Side-chain changes in a nanobody designed against a bacterial orphan protein

The target is an orphan protein from Bacteria, possibly a single domain of it.

Target sequence: MIPVETDGFRFEFSDAIAAFVFDEKDRTKATFHGVPMKGVDVVAEFDEAYVYIEIKDYDAELASTYDVNTYSTNEELKEKRKAFKWLKNYLKYKYRDSYLYRHAEDKVEKPIHYICLLTFDNALNSKFTKGLQQELPIGRKSRRWNKSLAQSCRVLNIERWNLNFPKWPVSKVA

Starting nanobody sequence, numbered sequentially: QVQLVETGGGLVQPGGSLRLSCTASGFDVERNGNTWYRQAPGKQRELVAVIQVIGNRTNYTDSVRGRFTISRDNTKNMVYLQMNSLKPEDTAVYYCNVNDDESWGQGTQVTVSS

Computed backbone of the complex, before any changes:
Amino acid sequence: MIPVETDGFRFEFSDAIAAFVFDEKDRTKATFHGVPMKGVDVVAEFDEAYVYIEIKDYDAELASTYDVNTYSTNEELKEKRKAFKWLKNYLKYKYRDSYLYRHAEDKVEKPIHYICLLTFDNALNSKFTKGLQQELPIGRKSRRWNKSLAQSCRVLNIERWNLNFPKWPVSKVA
Amino acid sequence: QVQLVETGGGLVQPGGSLRLSCTASGFDVERNGNTWYRQAPGKQRELVAVIQVIGNRTNYTDSVRGRFTISRDNTKNMVYLQMNSLKPEDTAVYYCNVNDDESWGQGTQVTVSS
Repeated sequence: MIPVETDGFRFEFSDAIAAFVFDEKDRTKATFHGVPMKGVDVVAEFDEAYVYIEIKDYDAELASTYDVNTYSTNEELKEKRKAFKWLKNYLKYKYRDSYLYRHAEDKVEKPIHYICLLTFDNALNSKFTKGLQQELPIGRKSRRWNKSLAQSCRVLNIERWNLNFPKWPVSKVA
Repeated sequence: QVQLVETGGGLVQPGGSLRLSCTASGFDVERNGNTWYRQAPGKQRELVAVIQVIGNRTNYTDSVRGRFTISRDNTKNMVYLQMNSLKPEDTAVYYCNVNDDESWGQGTQVTVSS
């Protein structure tokens, strides 16, 4: 069992080979890299795959900014769509920069799965899942490529994470 | 748009078995999480089983653990629920779902009665 604590959350990976904070911001730690690239928060390694994990914890007021399912006016919806698109694009580049960094480490030899832990409701996270799957080359490749760059992508909240991955429980740190 | 079709339900005696099938269009079952839910009359829809793409990891609600098995066939783009040792309390309409999508199929009725 490998515990990882970051961004106000604790993960317990019972069957991981390795798991660590990837985008380490603490300059006193050996894992600090200082490279001007985006990075996902956690990388976990299993026998069959790597898992990249991005974490965003939103209070209700900030979460409402992105919630395209809930609006009173067309102008409000327009602003929420802009925020939704911005966050979707941000999550896309978190993956792409992380992949590029890991490529430079020669650590892309296994299938890679991307999970975003966002504290939104299920309906909004489902829309982010669909949108992100359209933006990343999930399982797809150019006819000029020899391999897929991403095997899967999903956006989950805490409840759905724990439901789907009982061997990798996640909880908020008080 | 996701379209979900559930089949394989029916009337069965206690202790019997059924195999439910789910056909999903609009998603590849190979690359997405797949879930079975059920809804008994007068009750809320509840999760039954989930299968994830990462190592084909599965989870089950406690009342079905050891009796039901979720699986998928990536070639046919189908998800299955094998239900063994059926009990009257398993009587419900069963639904499949992909990645907690808001779209639902019509479901398939399972009735366990002597």

All structures and shifts in binding described here are computed predictions, and none has been checked by experiment.

(1) N32G removes a CDR1 side chain that hydrogen-bonds to Q133 on a target helix. The mutant is predicted to bind worse than the starting design, which remains the incumbent. Glycine keeps no stable contact with the target, so the lost hydrogen bond is the likely cost, perhaps along with a looser loop.

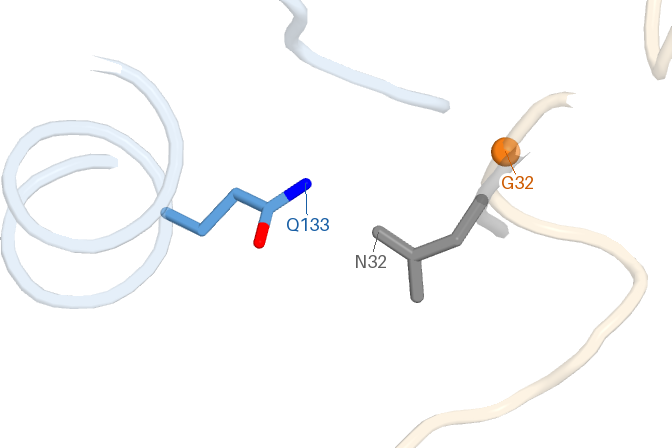
Binder change N32G beside target Q133, with the old side chain in gray, the new one in orange and target residues in blue. Each close-up shows one of several predicted models, with close polar atoms joined by dashes; the description keeps to bonds found in a majority of the models.

(2) N59R replaces a CDR2 asparagine that hydrogen-bonds to the backbone of target L163 and rests against P166. Predicted affinity decreases, and N59 stays. Arginine keeps both contacts and adds packing on L163, but binder D100 loses its salt bridge to target R154. The longer, charged side chain may disturb the fit elsewhere.

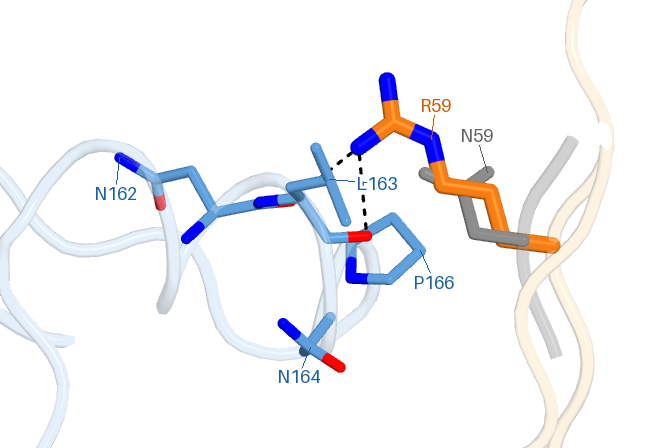
Binder change N59R with target N162, L163, N164 and P166.

(3) N99E alters a CDR3 residue that both hydrogen-bonds to and lies against R154 on a target strand. The calculation disfavors the mutant, and it is dropped. Glutamate touches target R154 and N164 but forms neither a hydrogen bond nor a salt bridge. Binder Y37 and D100 also lose contacts with target R160, and binder V53 leaves target H113. An acid placed near arginine evidently needs suitable geometry to help.

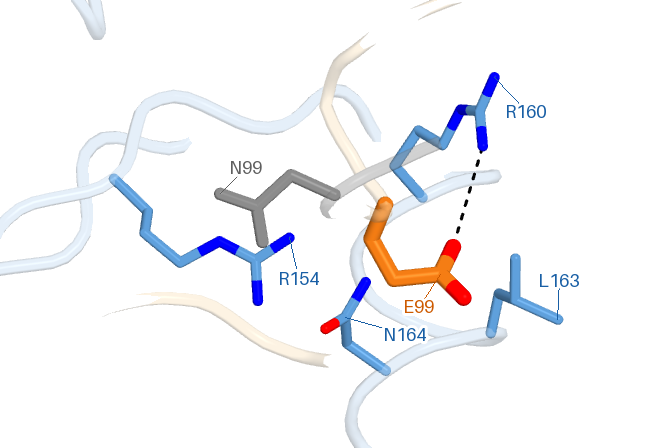
Binder change N99E with target R154, R160, L163 and N164, the old binder laid onto the new pose.

(4) I54F enlarges a CDR2 residue seated among target V51, H113, F165 and W168. Predicted affinity is essentially unchanged, so the incumbent stands. Phenylalanine retains these contacts except for F165, while binder R57 comes away from target W168. This largely hydrophobic patch appears to accept a ring without rewarding the extra bulk.

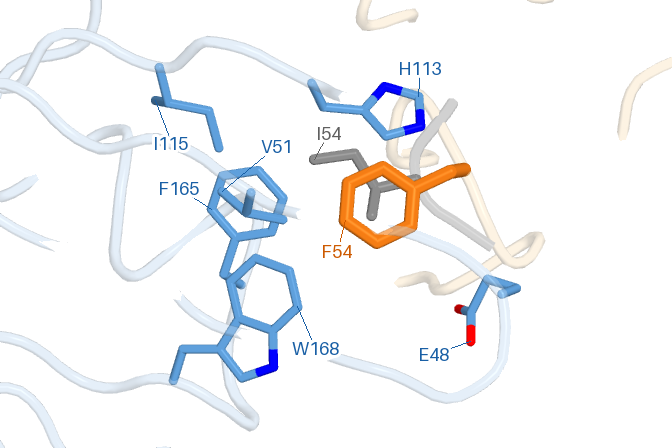
Binder change I54F with target E48, V51, H113, I115, F165 and W168.

(5) V53T puts a hydroxyl on a CDR2 side chain that leans on target H113. The mutant is about level with the incumbent by the score and is not adopted. Threonine only grazes target H113 and S152, which suggests that the valine contact contributes little.

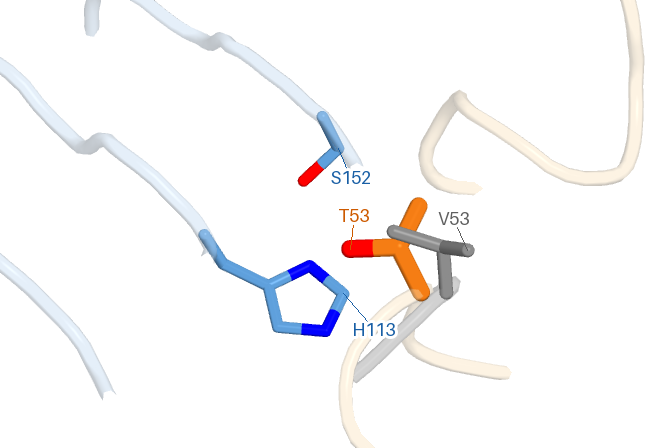
Binder change V53T with target H113 and S152.

(6) R31H changes a CDR1 arginine lying against I138 and G139 in a target loop. This mutant is predicted to bind better and becomes the incumbent. Histidine preserves both contacts and also reaches target Q151. A compact, mostly neutral ring plausibly fits these uncharged residues better than a long, flexible cation.

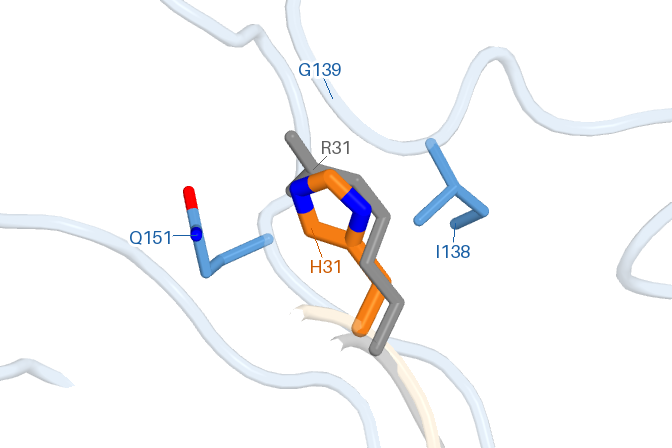
Binder change R31H with target I138, G139 and Q151.

(7) H31Y, I54P and G55L are made together. Binder H31 contacts target I138, G139 and Q151, I54 sits among target V51, H113, F165 and W168, and G55 just brushes target E48. Predicted affinity decreases sharply, and the set is discarded. Y31 keeps only I138, P54 trades V51 for I115, and L55 meets target F46, E48 and W168. Elsewhere, hydrogen bonds form to target R154 and S126, while binder V53, R57 and N99 lose packing. The reduced contact at position 31 may matter, but no single change can be blamed.

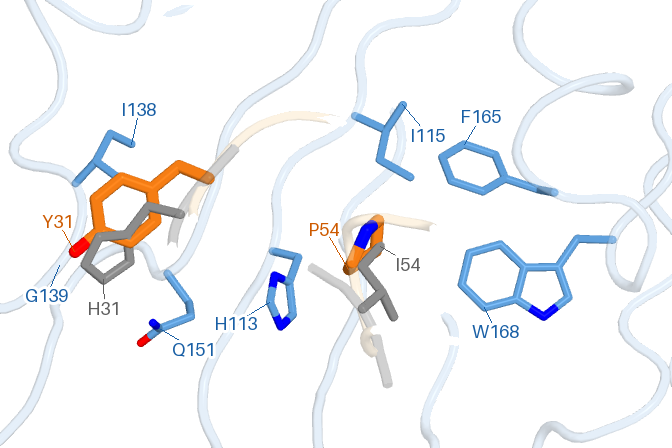
Binder changes I54P and H31Y with target H113, I115, I138, G139, Q151, F165 and W168.

(8) R57I replaces a CDR2 arginine that forms salt bridges with target D15 and E48 and lies against W168. The calculation favors the mutant, which takes over as incumbent. Isoleucine gives up the salt bridges and nestles against target F165 and W168. Binder H31 exchanges packing on target Q151 for a hydrogen bond to its backbone, and binder Q52 engages target N164, although binder Y37 loses its bond to R160. Covering the aromatic pair seems to be worth more than ion pairs that must compete with water.

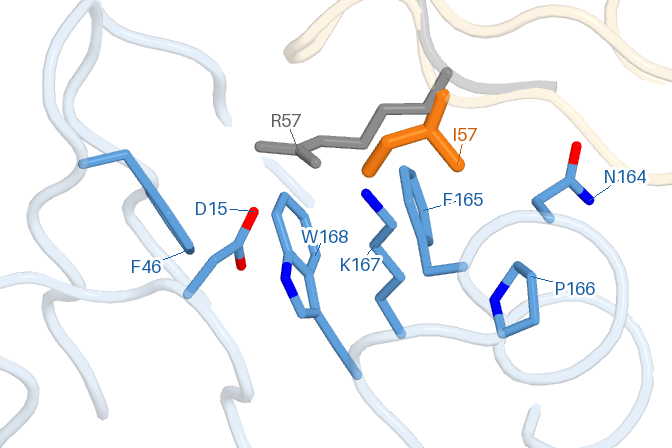
Binder change R57I with target D15, F46, N164, F165, P166, K167 and W168.

(9) I54P is made alone, at an isoleucine now touching target V51, H113, I115, F165 and W168. The mutant is predicted to bind much worse, and I54 is retained. Proline loses only I115, and binder H31, Q52 and V53 each gain a contact, so the contacts do not explain a drop this large. Proline restricts the backbone, which may strain CDR2 in this sequence context.

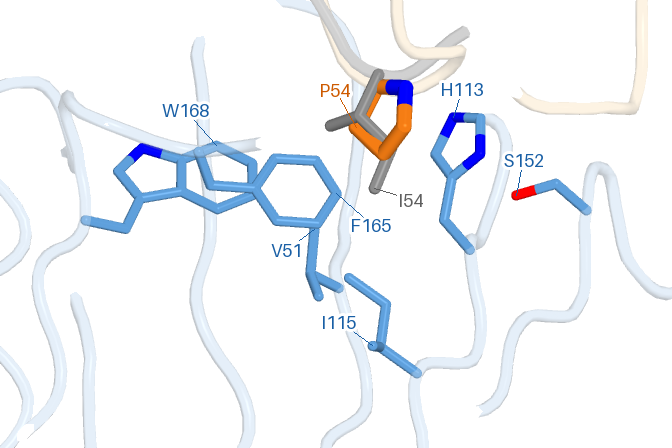
Binder change I54P with target V51, H113, I115, S152, F165 and W168.

(10) I54S and T58I combine a change at the same hydrophobic patch with one at a CDR2 threonine that skims target P166. The pair is far inferior by the score and is set aside. The calculation finds no reliable binding pose, so new contacts cannot be assigned. A small polar serine would cover the patch poorly, though T58I may also contribute.

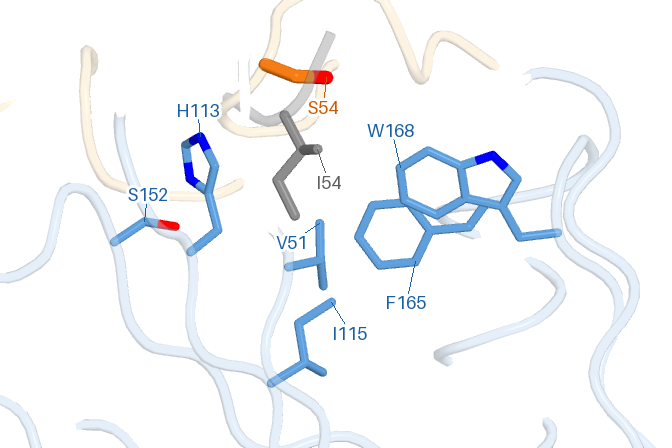
Binder change I54S with target V51, H113, I115, S152, F165 and W168, the mutant laid onto the earlier design's pose.

(11) I54N puts an amide of similar size in place of the isoleucine that touches target V51, H113, I115, F165 and W168. Predicted affinity falls steeply, leaving the incumbent in place. Again the complex has no dependable pose. Since this change stands alone and phenylalanine is tolerated, the patch probably requires a nonpolar partner.

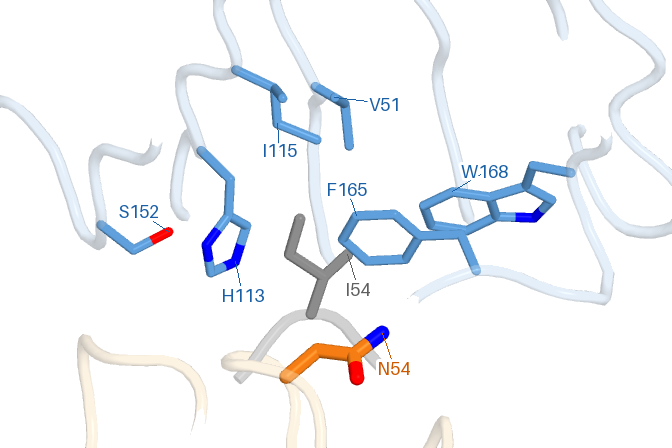
Binder change I54N with target V51, H113, I115, S152, F165 and W168, the mutant laid onto the earlier design's pose.

(12) G33T adds a side chain to a CDR1 glycine in marginal contact with target R154. The calculation strongly disfavors it, and G33 stays. Threonine lies against R154 and hydrogen-bonds to it, while binder Y37 and V53 gain contacts. However, binder N99 loses its own bond to R154, D100 its backbone bond to target S126, and L47 its contact with target L163. The added side chain may crowd a site that CDR3 already serves.

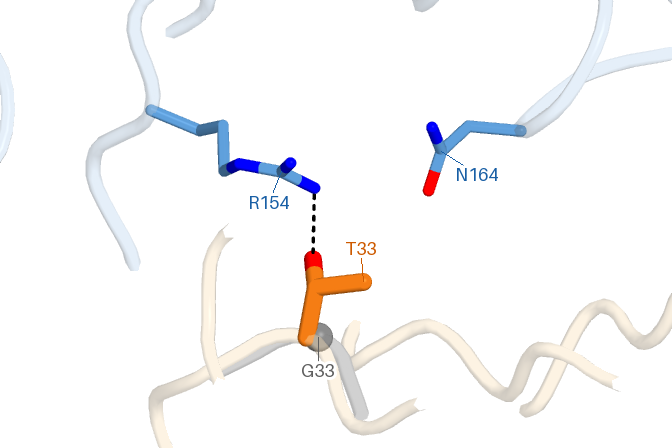
Binder change G33T with target R154 and N164.

(13) H31E and I57W are paired. Binder H31 contacts target I138, G139 and the Q151 backbone, and binder I57 covers target F165 and W168. The mutant is predicted to bind far worse and is not kept. E31 holds only I138, while W57 touches target D15, K167 and W168 but leaves F165. Binder Y37 and V53 gain contacts, and D100 loses its backbone bond to target S126. Both changes give up contacts made in earlier gains, so either could be responsible.

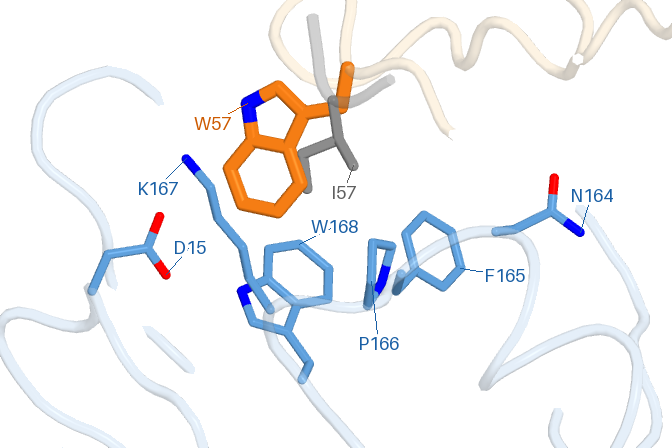
Binder change I57W with target D15, N164, F165, P166, K167 and W168.

(14) Q52E, V53P and G55L all fall in CDR2. Binder Q52 hydrogen-bonds to target N164 and lies against N164 and F165, V53 touches target H113, and G55 has no lasting contact. Predicted affinity increases, and the triple mutant becomes the incumbent. E52 keeps the glutamine's contacts and adds a salt bridge to target R154, P53 moves to target S152, and L55 covers target F46 and W168. Binder T35 and Y37 gain hydrogen bonds to target R160, though D100 no longer packs against it. The new ion pair and wider hydrophobic coverage are both plausible causes, but their shares are unresolved.

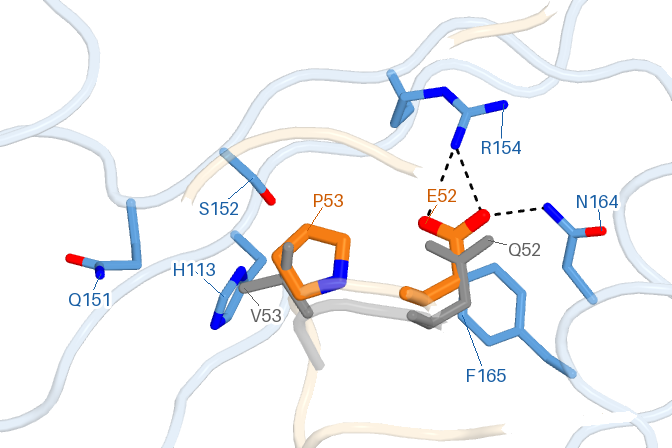
Binder changes Q52E and V53P with target H113, Q151, S152, R154, N164 and F165.

(15) I57L shifts the branch point of the binder side chain that covers target F165 and W168. The calculation shows no clear preference, so I57 remains. Leucine touches the same residues, suggesting that aliphatic character and size matter more here than exact shape.

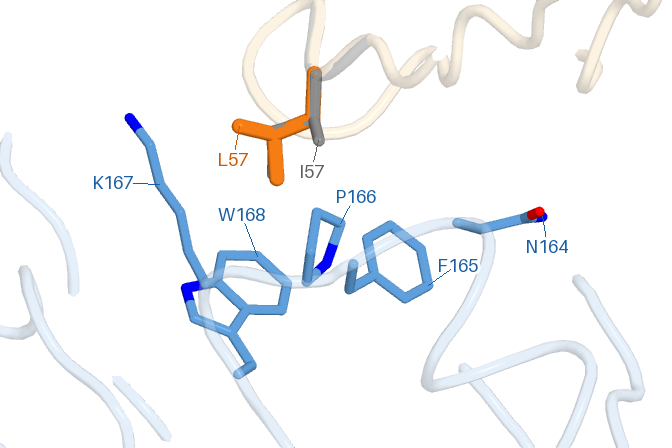
Binder change I57L with target N164, F165, P166, K167 and W168.

(16) N32G, I54L and N59L are combined. Binder N32 hydrogen-bonds to target Q133, I54 touches target H113, I115, F165 and W168, and N59 bonds to the target L163 backbone and rests on P166. By the score the mutant is greatly inferior, and the incumbent is unchanged. L54 keeps the isoleucine's contacts, but G32 merely grazes target R154, and L59 meets target N164 and P166 without a hydrogen bond. Binder H31 loses G139 and Q151 on the target and V50 loses N164, despite new contacts along the target's S126 to Q133 stretch. Removing both asparagine hydrogen bonds is a likely cause, consistent with N32G alone.

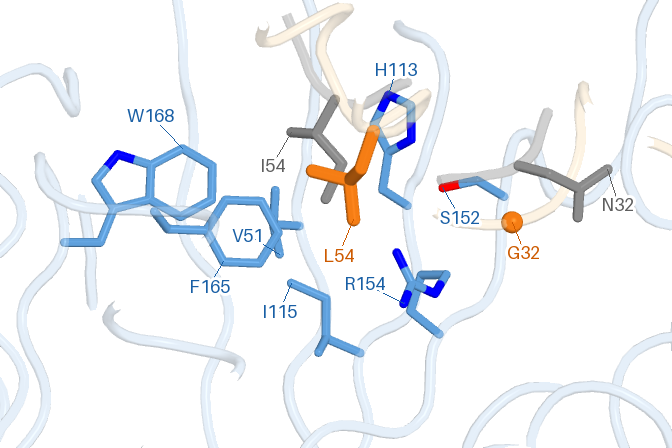
Binder changes I54L and N32G with target V51, H113, I115, S152, R154, F165 and W168.

(17) N34M and I54P are made together. N34 in CDR1 has no persistent target contact, while I54 touches target H113, I115, F165 and W168. The mutant is predicted to bind better and becomes the incumbent. M34 also stays clear of the target, and P54 keeps all but I115, so the contacts do not account for the gain. I54P alone is strongly disfavored in mutant 9, but the loop now carries E52, P53 and L55. These neighbors may accommodate proline, or M34 may help within the nanobody; the two changes are not separated.

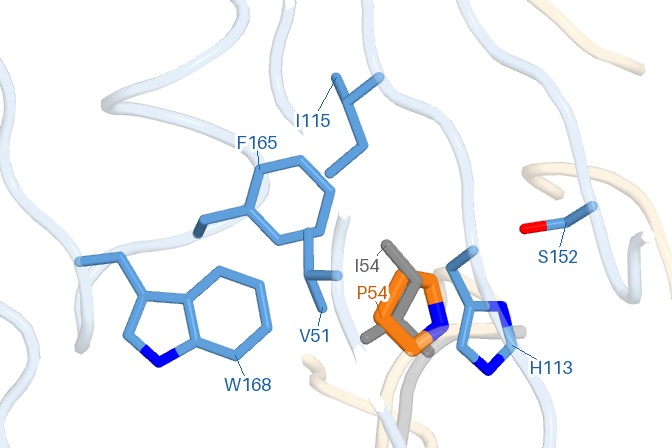
Binder change I54P with target V51, H113, I115, S152, F165 and W168.

Mutant 17 is the best design overall. It carries R31H, N34M, Q52E, V53P, I54P, G55L and R57I, and is predicted to bind far better than the starting nanobody, with a confidently modelled interface.

Final sequence: QVQLVETGGGLVQPGGSLRLSCTASGFDVEHNGMTWYRQAPGKQRELVAVIEPPLNITNYTDSVRGRFTISRDNTKNMVYLQMNSLKPEDTAVYYCNVNDDESWGQGTQVTVSS

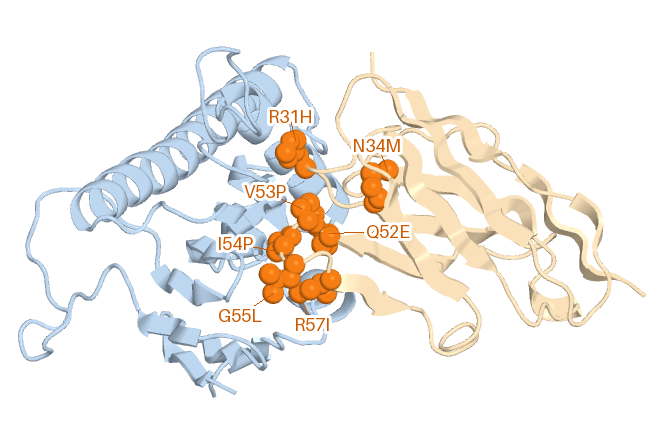
The final complex, with the target in pale blue, the binder in pale orange and side chains that differ from the start as orange spheres.

The predictions favor nonpolar CDR2 side chains over the target patch formed by F46, H113, F165 and W168. Binder position 54 is especially sensitive: isoleucine and phenylalanine are comparable, whereas proline is favored only alongside M34 and the remodelled loop. Position 57 suits isoleucine or leucine, even at the cost of arginine's salt bridges. Leucine at 55 extends the coverage as part of the favored set with E52 and P53.

The favored designs also surround target R154 and R160 with acids and hydrogen-bonding groups. Binder E52, N99 and D100 engage R154, while T35, Y37 and D100 engage R160, and binder D101 pairs with target K130. Histidine suits binder position 31 against the target's I138, G139 and Q151, and the asparagines at 32 and 59 supply hydrogen bonds to target Q133 and the L163 backbone.

The calculation argues against small polar residues at binder position 54, glycine at 32, threonine at 33, arginine at 59 and glutamate at 99. An added contact is not enough when it displaces existing ones, and a backbone change such as proline has to be judged in the sequence that will carry it.